Editing a nanobody against an anti-sigma factor antagonist

The surface that the nanobody covered on its target, an anti-sigma factor antagonist from Actinomycetes, was mostly helical and largely nonpolar, with small polar side chains and exposed backbone offering hydrogen bonds. All structures and outcomes here were computed, and no predicted effect on binding has been tested by experiment.

Target sequence: MSPLQITVRNAASGPVLGIIGELDHTTAPQLRDLLATLTLQPGQRLVLDLGRMQFCDSSGITALIVARNHALAAQADITLAAVPAHTLRVLHIVGLDQVFRLNPDSQAATQP

Starting nanobody: EVQLVESGGGLVQAGGSLRLSCVASGITDFDGIKAWYRQPPGNERDWVATILGGDTFYADSVKGRFTVSRDNAKNTLYLQMNSLEPEDTATYYCWDLDNEIWGQGTLVTVSS

Predicted structure:
């Protein structure tokens, strides 16, 4: 019954984090803590699957940027997959839809 | 009531510089997500830059020439614009995501 659950799986391209539930100021530390334990290799891709994310506010957006910074620091790439319409509108308003690599399909995001 | 007021616009020669300011009043947390937009004459508003926490993001057209920053003690967002070109002529607006408000805009005219 957690308001946020994060699943981790490994694809050929790199780790895939499934974000399930609500990503906000209360739950964002969960994602930050997981990222701190996550090891990325140069050339890998971190995929954040947002298809089951029910809510995302400005703290949630900031946490997505923290994930991006983590990937870039490791010389890895990042892709946001299956971004819900409500979150995509927010990303667009602040220009971050031009900053993130976006893929509508989680499976496709793990491929070159 | 939250208000944003831009200032610092004016007429400048191509190659010149300007610093825009956006002062916020009535805001409880200035460290939230802020953005600059611009509206060239006869065109739609275009995203220019976003600041969130310590991270900054820029549209490709201004990257390397413009710098967004803020002073939380003064509730002020800045846009330093260098190497200005006639194509930078626009009304510049600041935007606050959390309160979903625009400022009134400040006109920048870059003459060739």
């Amino acid at each position: 019954m957690s308001p946020l659950q994060i699943t981790v799986r490994n694809a050929a391209s790199g780790p895939v984090l499934g974000i399930i539930g609500e990503l906000d100021h209360t739950t964002a530390p969960q994602l930050r803590d997981l990222l701190a334990t996550l090891t990325l290799q140069p050339g890998q891709r971190l995929v954040l699957d947002l298809g089951r994310m029910q809510f995302c506010d400005s703290s949630g957006i900031t946490a997505l940027i923290v994930a991006r910074n983590h990937a870039l620091a490791a010389q890895a790439d990042i892709t946001l997959a299956a971004v819900p319409a409500h979150t995509l509108r927010v990303l667009h308003i602040v220009g971050l839809d031009q900053v993130f690599r976006l893929n509508p399909d989680s499976q496709a995001a793990t491929q070159p | 009531e939250v208000q944003l007021v831009e200032s610092g616009g004016g007429l400048v020669q191509a190659g010149g510089s300007l610093r825009l300011s956006c002062v916020a009043s009535g805001i409880t947390d200035f460290d939230g997500i802020k953005a600059w937009y611009r509206q060239p004459p006869g065109n739609e508003r275009d995203w220019v830059a976003t600041i969130l926490g310590g991270d900054t993001f820029y549209a490709d057209s201004v990257k390397g020439r413009f710098t967004v920053s803020r002073d939380n003690a003064k509730n002020t967002l800045y846009l330093q614009m260098n190497s200005l070109e006639p194509e930078d002529t626009a009304t510049y607006y600041c935007w606050d995501l959390d309160n979903e408000i625009w400022g009134q805009g400040t006109l920048v005219t870059v003459s060739s």

Residues are numbered sequentially along each chain, without an antibody numbering scheme. The covered surface spanned two stretches of the target, Ser58 to Asn69 and Val90 to Val99. The binder met it with all three of its variable loops (CDR1, CDR2 and CDR3) and with framework residues Tyr37 and Trp47. Each step edited the binder and was compared with the baseline, the best design up to that point.

The first step combined p.Ile33Tyr in CDR1 with p.Leu52Ile in CDR2. Ile33 had rested against target Ser58, Ile61 and Val94, and Leu52 against Thr62 and Ile65. The design ranked lower. Tyr33 added hydrogen bonds to target Ser58 and Thr62, and Ile52 traded Thr62 for Leu96, but binder Leu97 and Asp98 both lost target Ser58. The larger ring may have displaced CDR3.

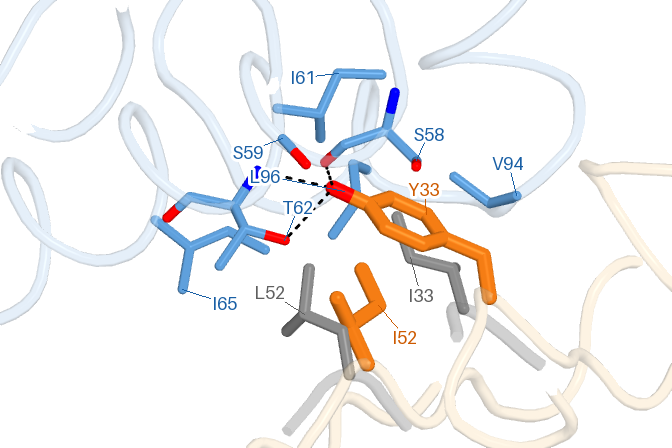
Edits p.Ile33Tyr and p.Leu52Ile near target Ser58, Thr62 and Ile65, with old side chains gray, new ones orange and target residues blue. Each close-up shows one of several predicted models, with close polar atoms joined by dashes; only those that persist from model to model count as bonds in the text.

Next, p.Leu52Ile was paired with p.Thr50Phe, also in CDR2. Thr50 had touched target Val94 and hydrogen-bonded to its backbone. This pair was expected to hurt badly, and the model could not place the binder with confidence. Phenylalanine lacks threonine's hydroxyl and may have been too large for the space.

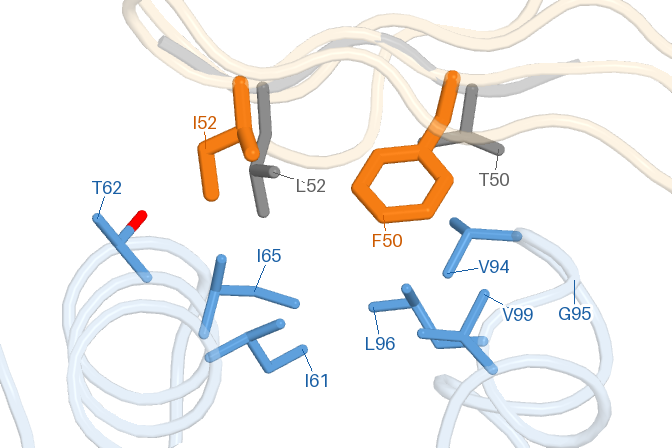
Edits p.Leu52Ile and p.Thr50Phe near target Ile65, Val94 and Gly95.

Edits p.Phe57Tyr in CDR2 and p.Leu97Ile in CDR3 followed. Phe57 had lain against target Ile65, Leu96 and Val99, and Leu97 against Ser58, Val90 and Val94. The result ranked far lower. Tyr57 lost Ile65, Ile97 lost Val94, and binder Asp98 came close to the target's Asp57. Looser nonpolar packing and repulsion between the two acids could both have contributed.

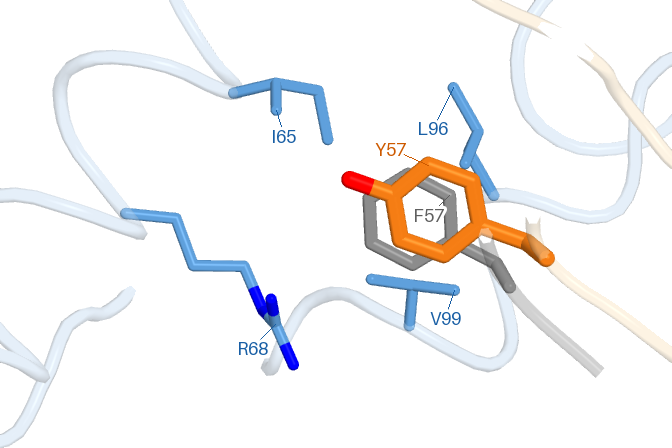
Edit p.Phe57Tyr near target Ile65, Leu96 and Val99.

With p.Thr50Arg and p.Leu52Val, the next step again changed the residues facing target Val94 and the Thr62 and Ile65 pair. A large loss of binding was predicted, and no reliable arrangement of the complex emerged. A long, charged arginine probably fitted poorly beside nonpolar Val94, though the shorter valine may have added to the cost.

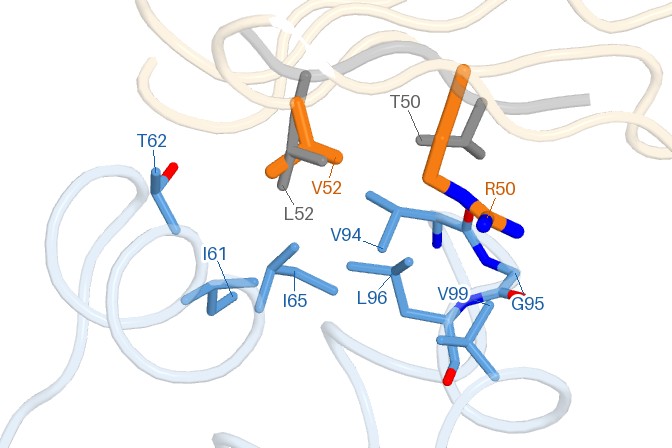
Edits p.Thr50Arg and p.Leu52Val near target Thr62, Ile65 and Val94.

Then p.Leu52Ile was joined by p.Glu100Lys in CDR3. Leu52 still touched target Thr62 and Ile65, while Glu100 had no lasting contact. The design ranked higher, and both edits entered the baseline. Ile52 kept both partners and added target Leu96, suggesting that its branching suited this nonpolar patch. Lys100 made no lasting contact either, but the charge reversal could also have mattered.

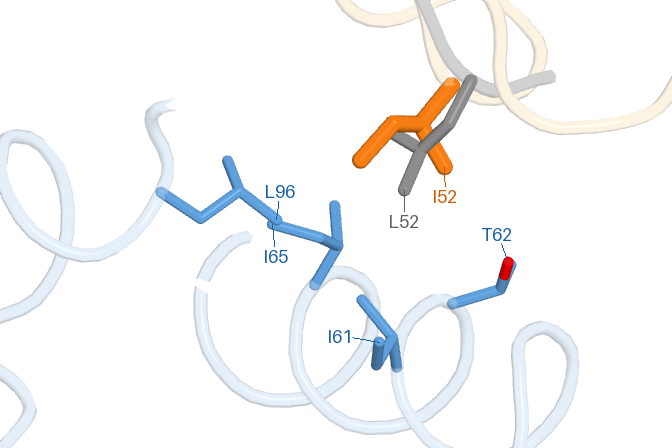
Edit p.Leu52Ile near target Thr62, Ile65 and Leu96.

On this baseline, p.Phe57Leu and p.Leu97Ile replaced the ring against target Ile65, Leu96 and Val99 and the leucine against Ser58, Val90 and Val94. They were expected to hurt considerably. Leu57 no longer reached Ile65, and Ile97 lost Ser58. Leucine, though nonpolar, seemed too small to span the patch that phenylalanine had covered.

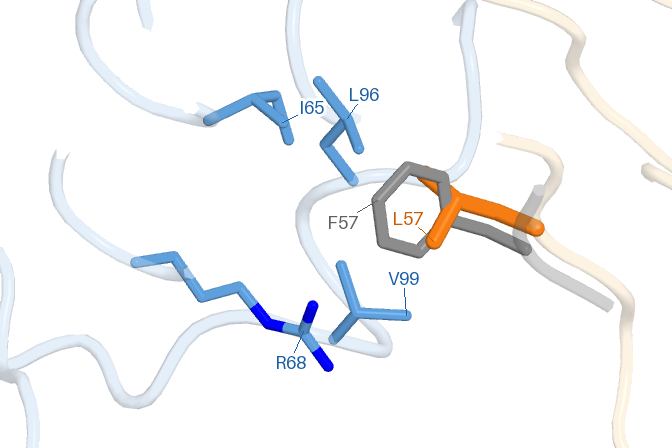
Edit p.Phe57Leu near target Ile65, Leu96 and Val99.

Two tyrosines entered CDR2 through p.Asp55Tyr and p.Phe57Tyr. Asp55 had touched target Ile65 and hydrogen-bonded to Asn69, close to the patch under Phe57. This variant ranked lower. Tyr55 touched Ile65 and Asn69 without the hydrogen bond, and Tyr57 kept all of phenylalanine's partners. The lost bond or an extra hydroxyl beside nonpolar residues might explain the drop.

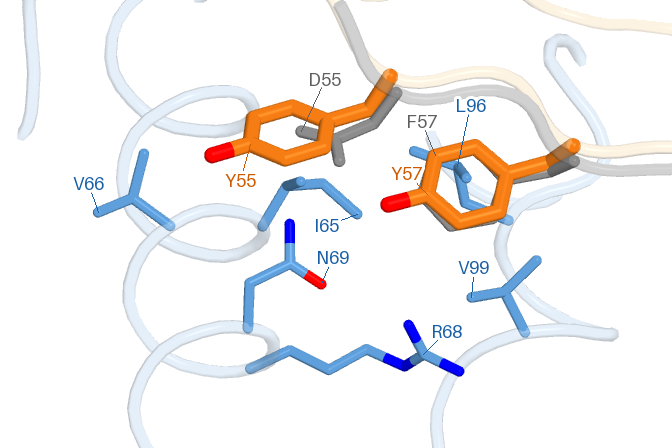
Edits p.Phe57Tyr and p.Asp55Tyr near target Ile65, Asn69 and Leu96.

The following step put p.Asp55Tyr with p.Lys100Leu, replacing the partner of target Ile65 and Asn69 and a lysine that had no regular partner. The pair was expected to hurt. Tyr55 lay along target Thr62, Ile65 and Val66, and Leu100 stayed clear of the target. Binder Ile33 lost target Ile61, and Leu97 lost Val90. These shifts or the removed positive charge may have outweighed the ring's new contacts.

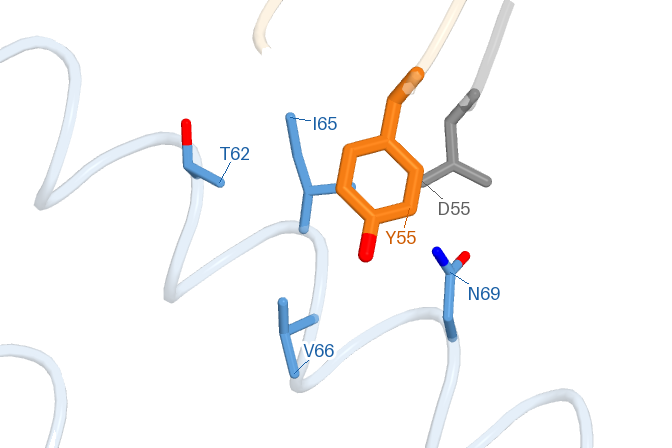
Edit p.Asp55Tyr near target Thr62, Ile65 and Val66.

Edits p.Lys34Leu in CDR1 and p.Leu97Asn came next. Lys34 had not engaged the target, whereas Leu97 had met Ser58, Val90 and Val94. The ranking was about the same, so the baseline stood. Leu34 formed no lasting contact, and Asn97 kept only Val94. Leucine's wider reach thus appeared dispensable, unless the other edit had offset its loss.

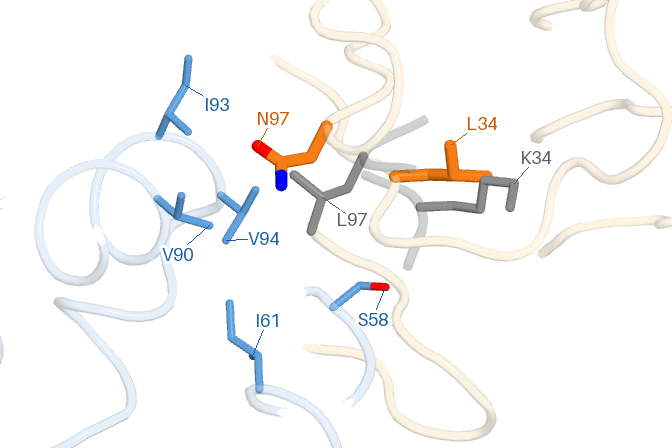
Edits p.Leu97Asn and p.Lys34Leu near target Ser58, Val90 and Val94.

Leucines then arrived through p.Ile33Leu, facing target Ser58, Ile61 and Val94, and p.Phe57Leu, facing Ile65, Leu96 and Val99. The design ranked lower. Leu33 gained a backbone hydrogen bond to Ser58 but lost Ile61, Leu57 again missed Ile65, and binder Asp55 lost its bond to target Asn69. Keeping the side chains nonpolar was apparently not enough when their shapes changed.

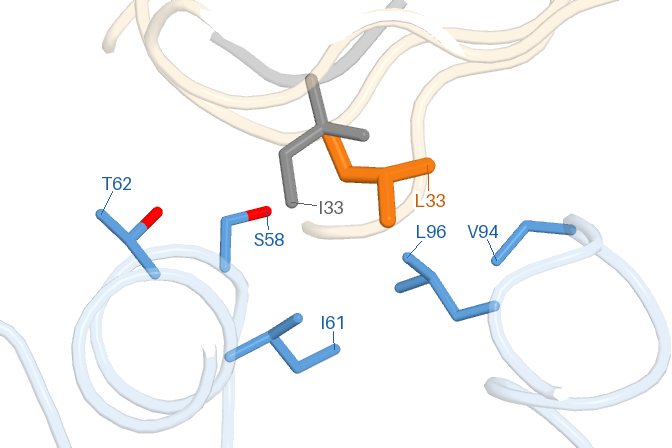
Edit p.Ile33Leu near target Ser58, Ile61 and Val94.

In another step, p.Asp55Ser and p.Phe57Arg changed two residues that had both touched target Ile65, with Asp55 also bonding to Asn69. Predicted binding fell sharply. Ser55 lost contact, while Arg57 kept Leu96 and Val99 and bonded to the backbone of target Gly95. Neither reached Ile65, and binder Asp98 again approached target Asp57. The new hydrogen bond was probably poor compensation for the lost packing.

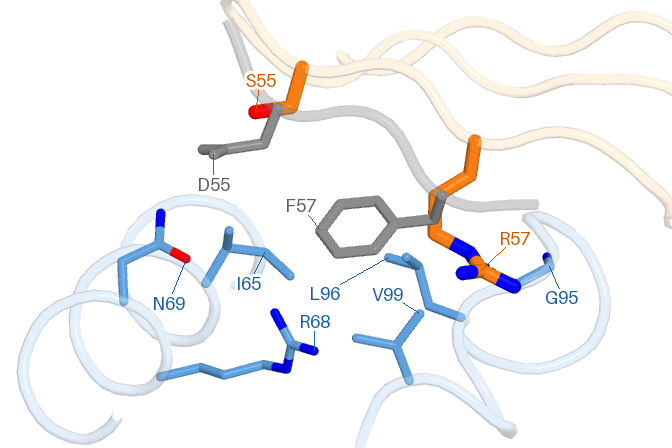
Edits p.Phe57Arg and p.Asp55Ser near target Ile65, Asn69 and Gly95.

The pair p.Phe57Ser and p.Leu97Met altered the side chains over the target's Leu96 patch and beside its Val90 and Val94. It ranked far lower, and the binder's position was too uncertain for contacts to be read. Serine presumably left the nonpolar patch uncovered, although methionine's share could not be separated.

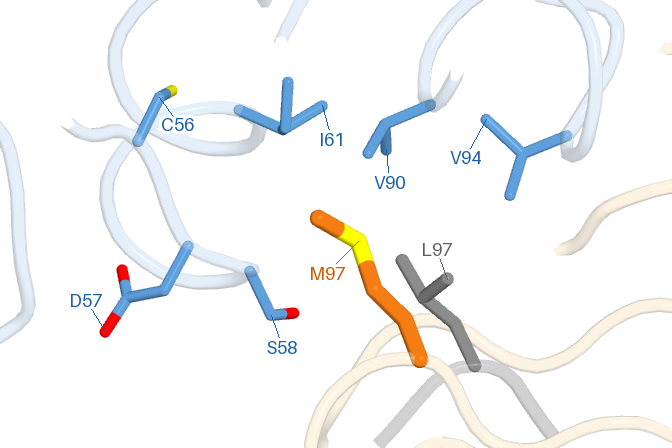
Edit p.Leu97Met near target Ser58, Val90 and Val94.

Edits p.Asp55Tyr and p.Leu97Asn were then combined, replacing the aspartate at target Ile65 and Asn69 and the leucine at Ser58, Val90 and Val94. Together they were expected to help, and both were carried forward. Tyr55 covered Thr62 and Ile65, Asn97 touched Val94, and binder Ile52 exchanged target Thr62 and Leu96 for Ile61. The ring may have supplied useful packing, but it had featured in two lower-ranked designs with similar contacts. Its value seemed to depend on the accompanying edit, for reasons the contacts did not reveal.

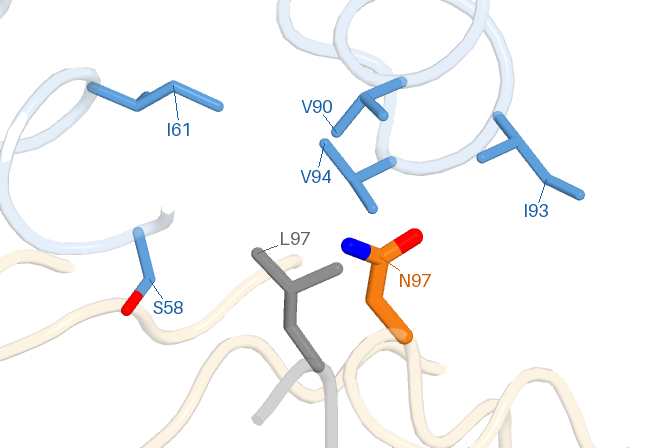
Edit p.Leu97Asn near target Ser58, Val90 and Val94.

From there, p.Thr50Gly removed the side chain bonded to the backbone of target Val94, and p.Tyr55Phe trimmed the ring against Thr62 and Ile65. The design ranked much lower. Phe55 kept those partners and added Val66, whereas Gly50 lost contact. That pointed to the missing threonine as the likelier cause, perhaps helped by glycine's flexibility.

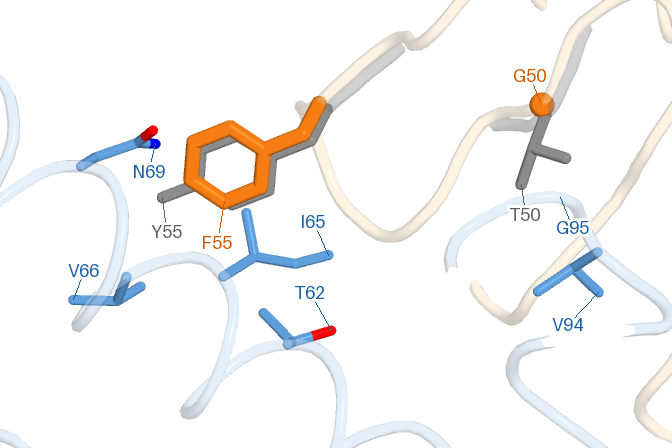
Edits p.Tyr55Phe and p.Thr50Gly near target Thr62, Ile65 and Val94.

Edits p.Lys34His in CDR1 and p.Gly53Ala in CDR2 changed two residues that had lacked any lasting contact with the target. This design ranked higher and became the baseline. His34 remained out of contact, but Ala53 reached target Thr62. Its methyl group may have filled a small gap or steadied the loop, though histidine could have contributed indirectly.

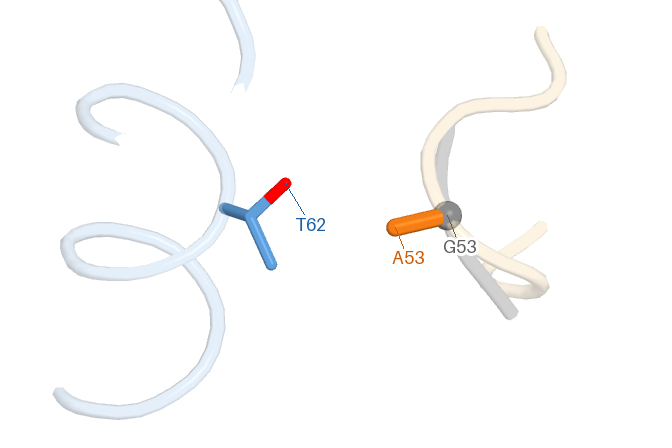
Edit p.Gly53Ala near target Thr62.

Next, p.Ala53Leu enlarged the residue against target Thr62, and p.Trp95Ala in CDR3 removed a ring that had rested on target Ile93. The pair was expected to hurt greatly. Leu53 still touched only Thr62, and Ala95 no longer reached the target. Uncovering Ile93 was a plausible cause, with crowding by leucine also possible.

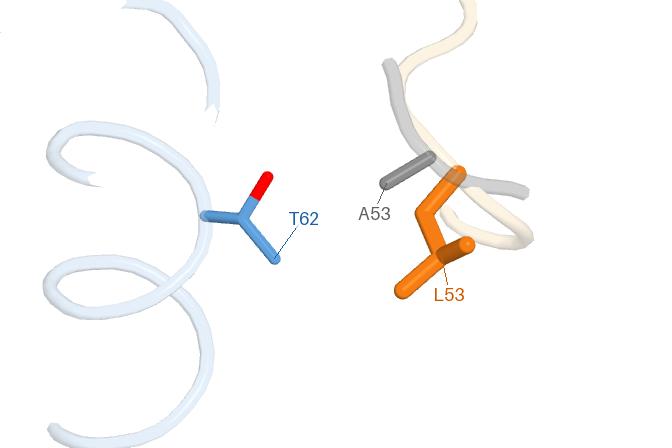
Edit p.Ala53Leu near target Thr62.

Edits p.Ile33Tyr and p.Thr50Ile replaced two neighbors of target Val94, of which Ile33 had also touched Ser58 and Thr50 had bonded to the backbone. The variant ranked far lower, and its modeled placement was unreliable. Isoleucine branches like threonine but cannot make its side-chain hydrogen bond, and the tyrosine may have crowded the same area.

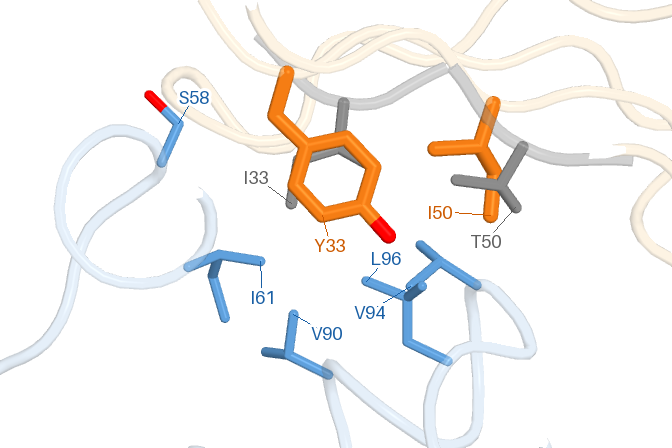
Edits p.Ile33Tyr and p.Thr50Ile near target Ser58, Ile61 and Val94.

The best design overall carried p.Lys34His, p.Leu52Ile, p.Gly53Ala, p.Asp55Tyr, p.Leu97Asn and p.Glu100Lys. It ranked far higher than the starting nanobody, and its interface was predicted with confidence.

Final nanobody: EVQLVESGGGLVQAGGSLRLSCVASGITDFDGIHAWYRQPPGNERDWVATIIAGYTFYADSVKGRFTVSRDNAKNTLYLQMNSLEPEDTATYYCWDNDNKIWGQGTLVTVSS

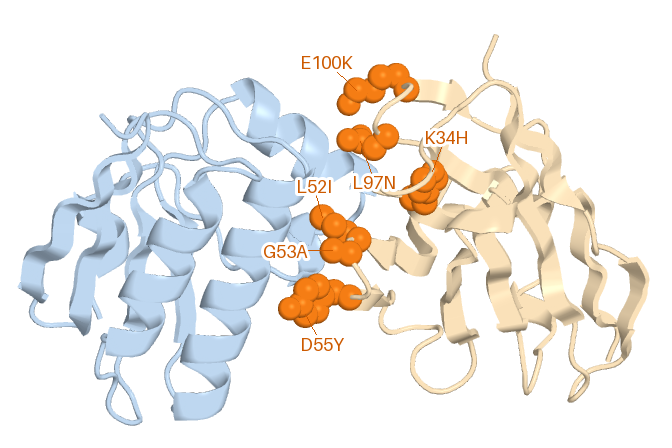
The whole final complex, with the target pale blue, the binder pale orange and side chains that differ from the start as orange spheres.

The predictions favored a binder that closely enclosed target Ile93 and Val94. Aromatic Tyr37, Trp95 and Trp102 covered Ile93, while Ile33, Trp47, Thr50 and Asn97 surrounded Val94. Tyr37, Trp47 and Thr50 also hydrogen-bonded to the target's backbone there. Binder position 50 appeared to need a small side chain with a hydroxyl, and position 57 a phenylalanine spanning target Ile65, Leu96 and Val99. Along the target helix bearing Ile61, Thr62 and Ile65, the favored set was a branched Ile52, a small Ala53 and an aromatic Tyr55, the last alongside polar Asn97.

Because edits always came in pairs, these preferences remained inferences, and the roles of binder His34 and Lys100 were unexplained. The predictions argued against replacing binder Thr50 or Phe57, reshaping Ile33, shrinking Trp95, bringing an acid near target Asp57, or giving up close nonpolar packing for an extra hydrogen bond.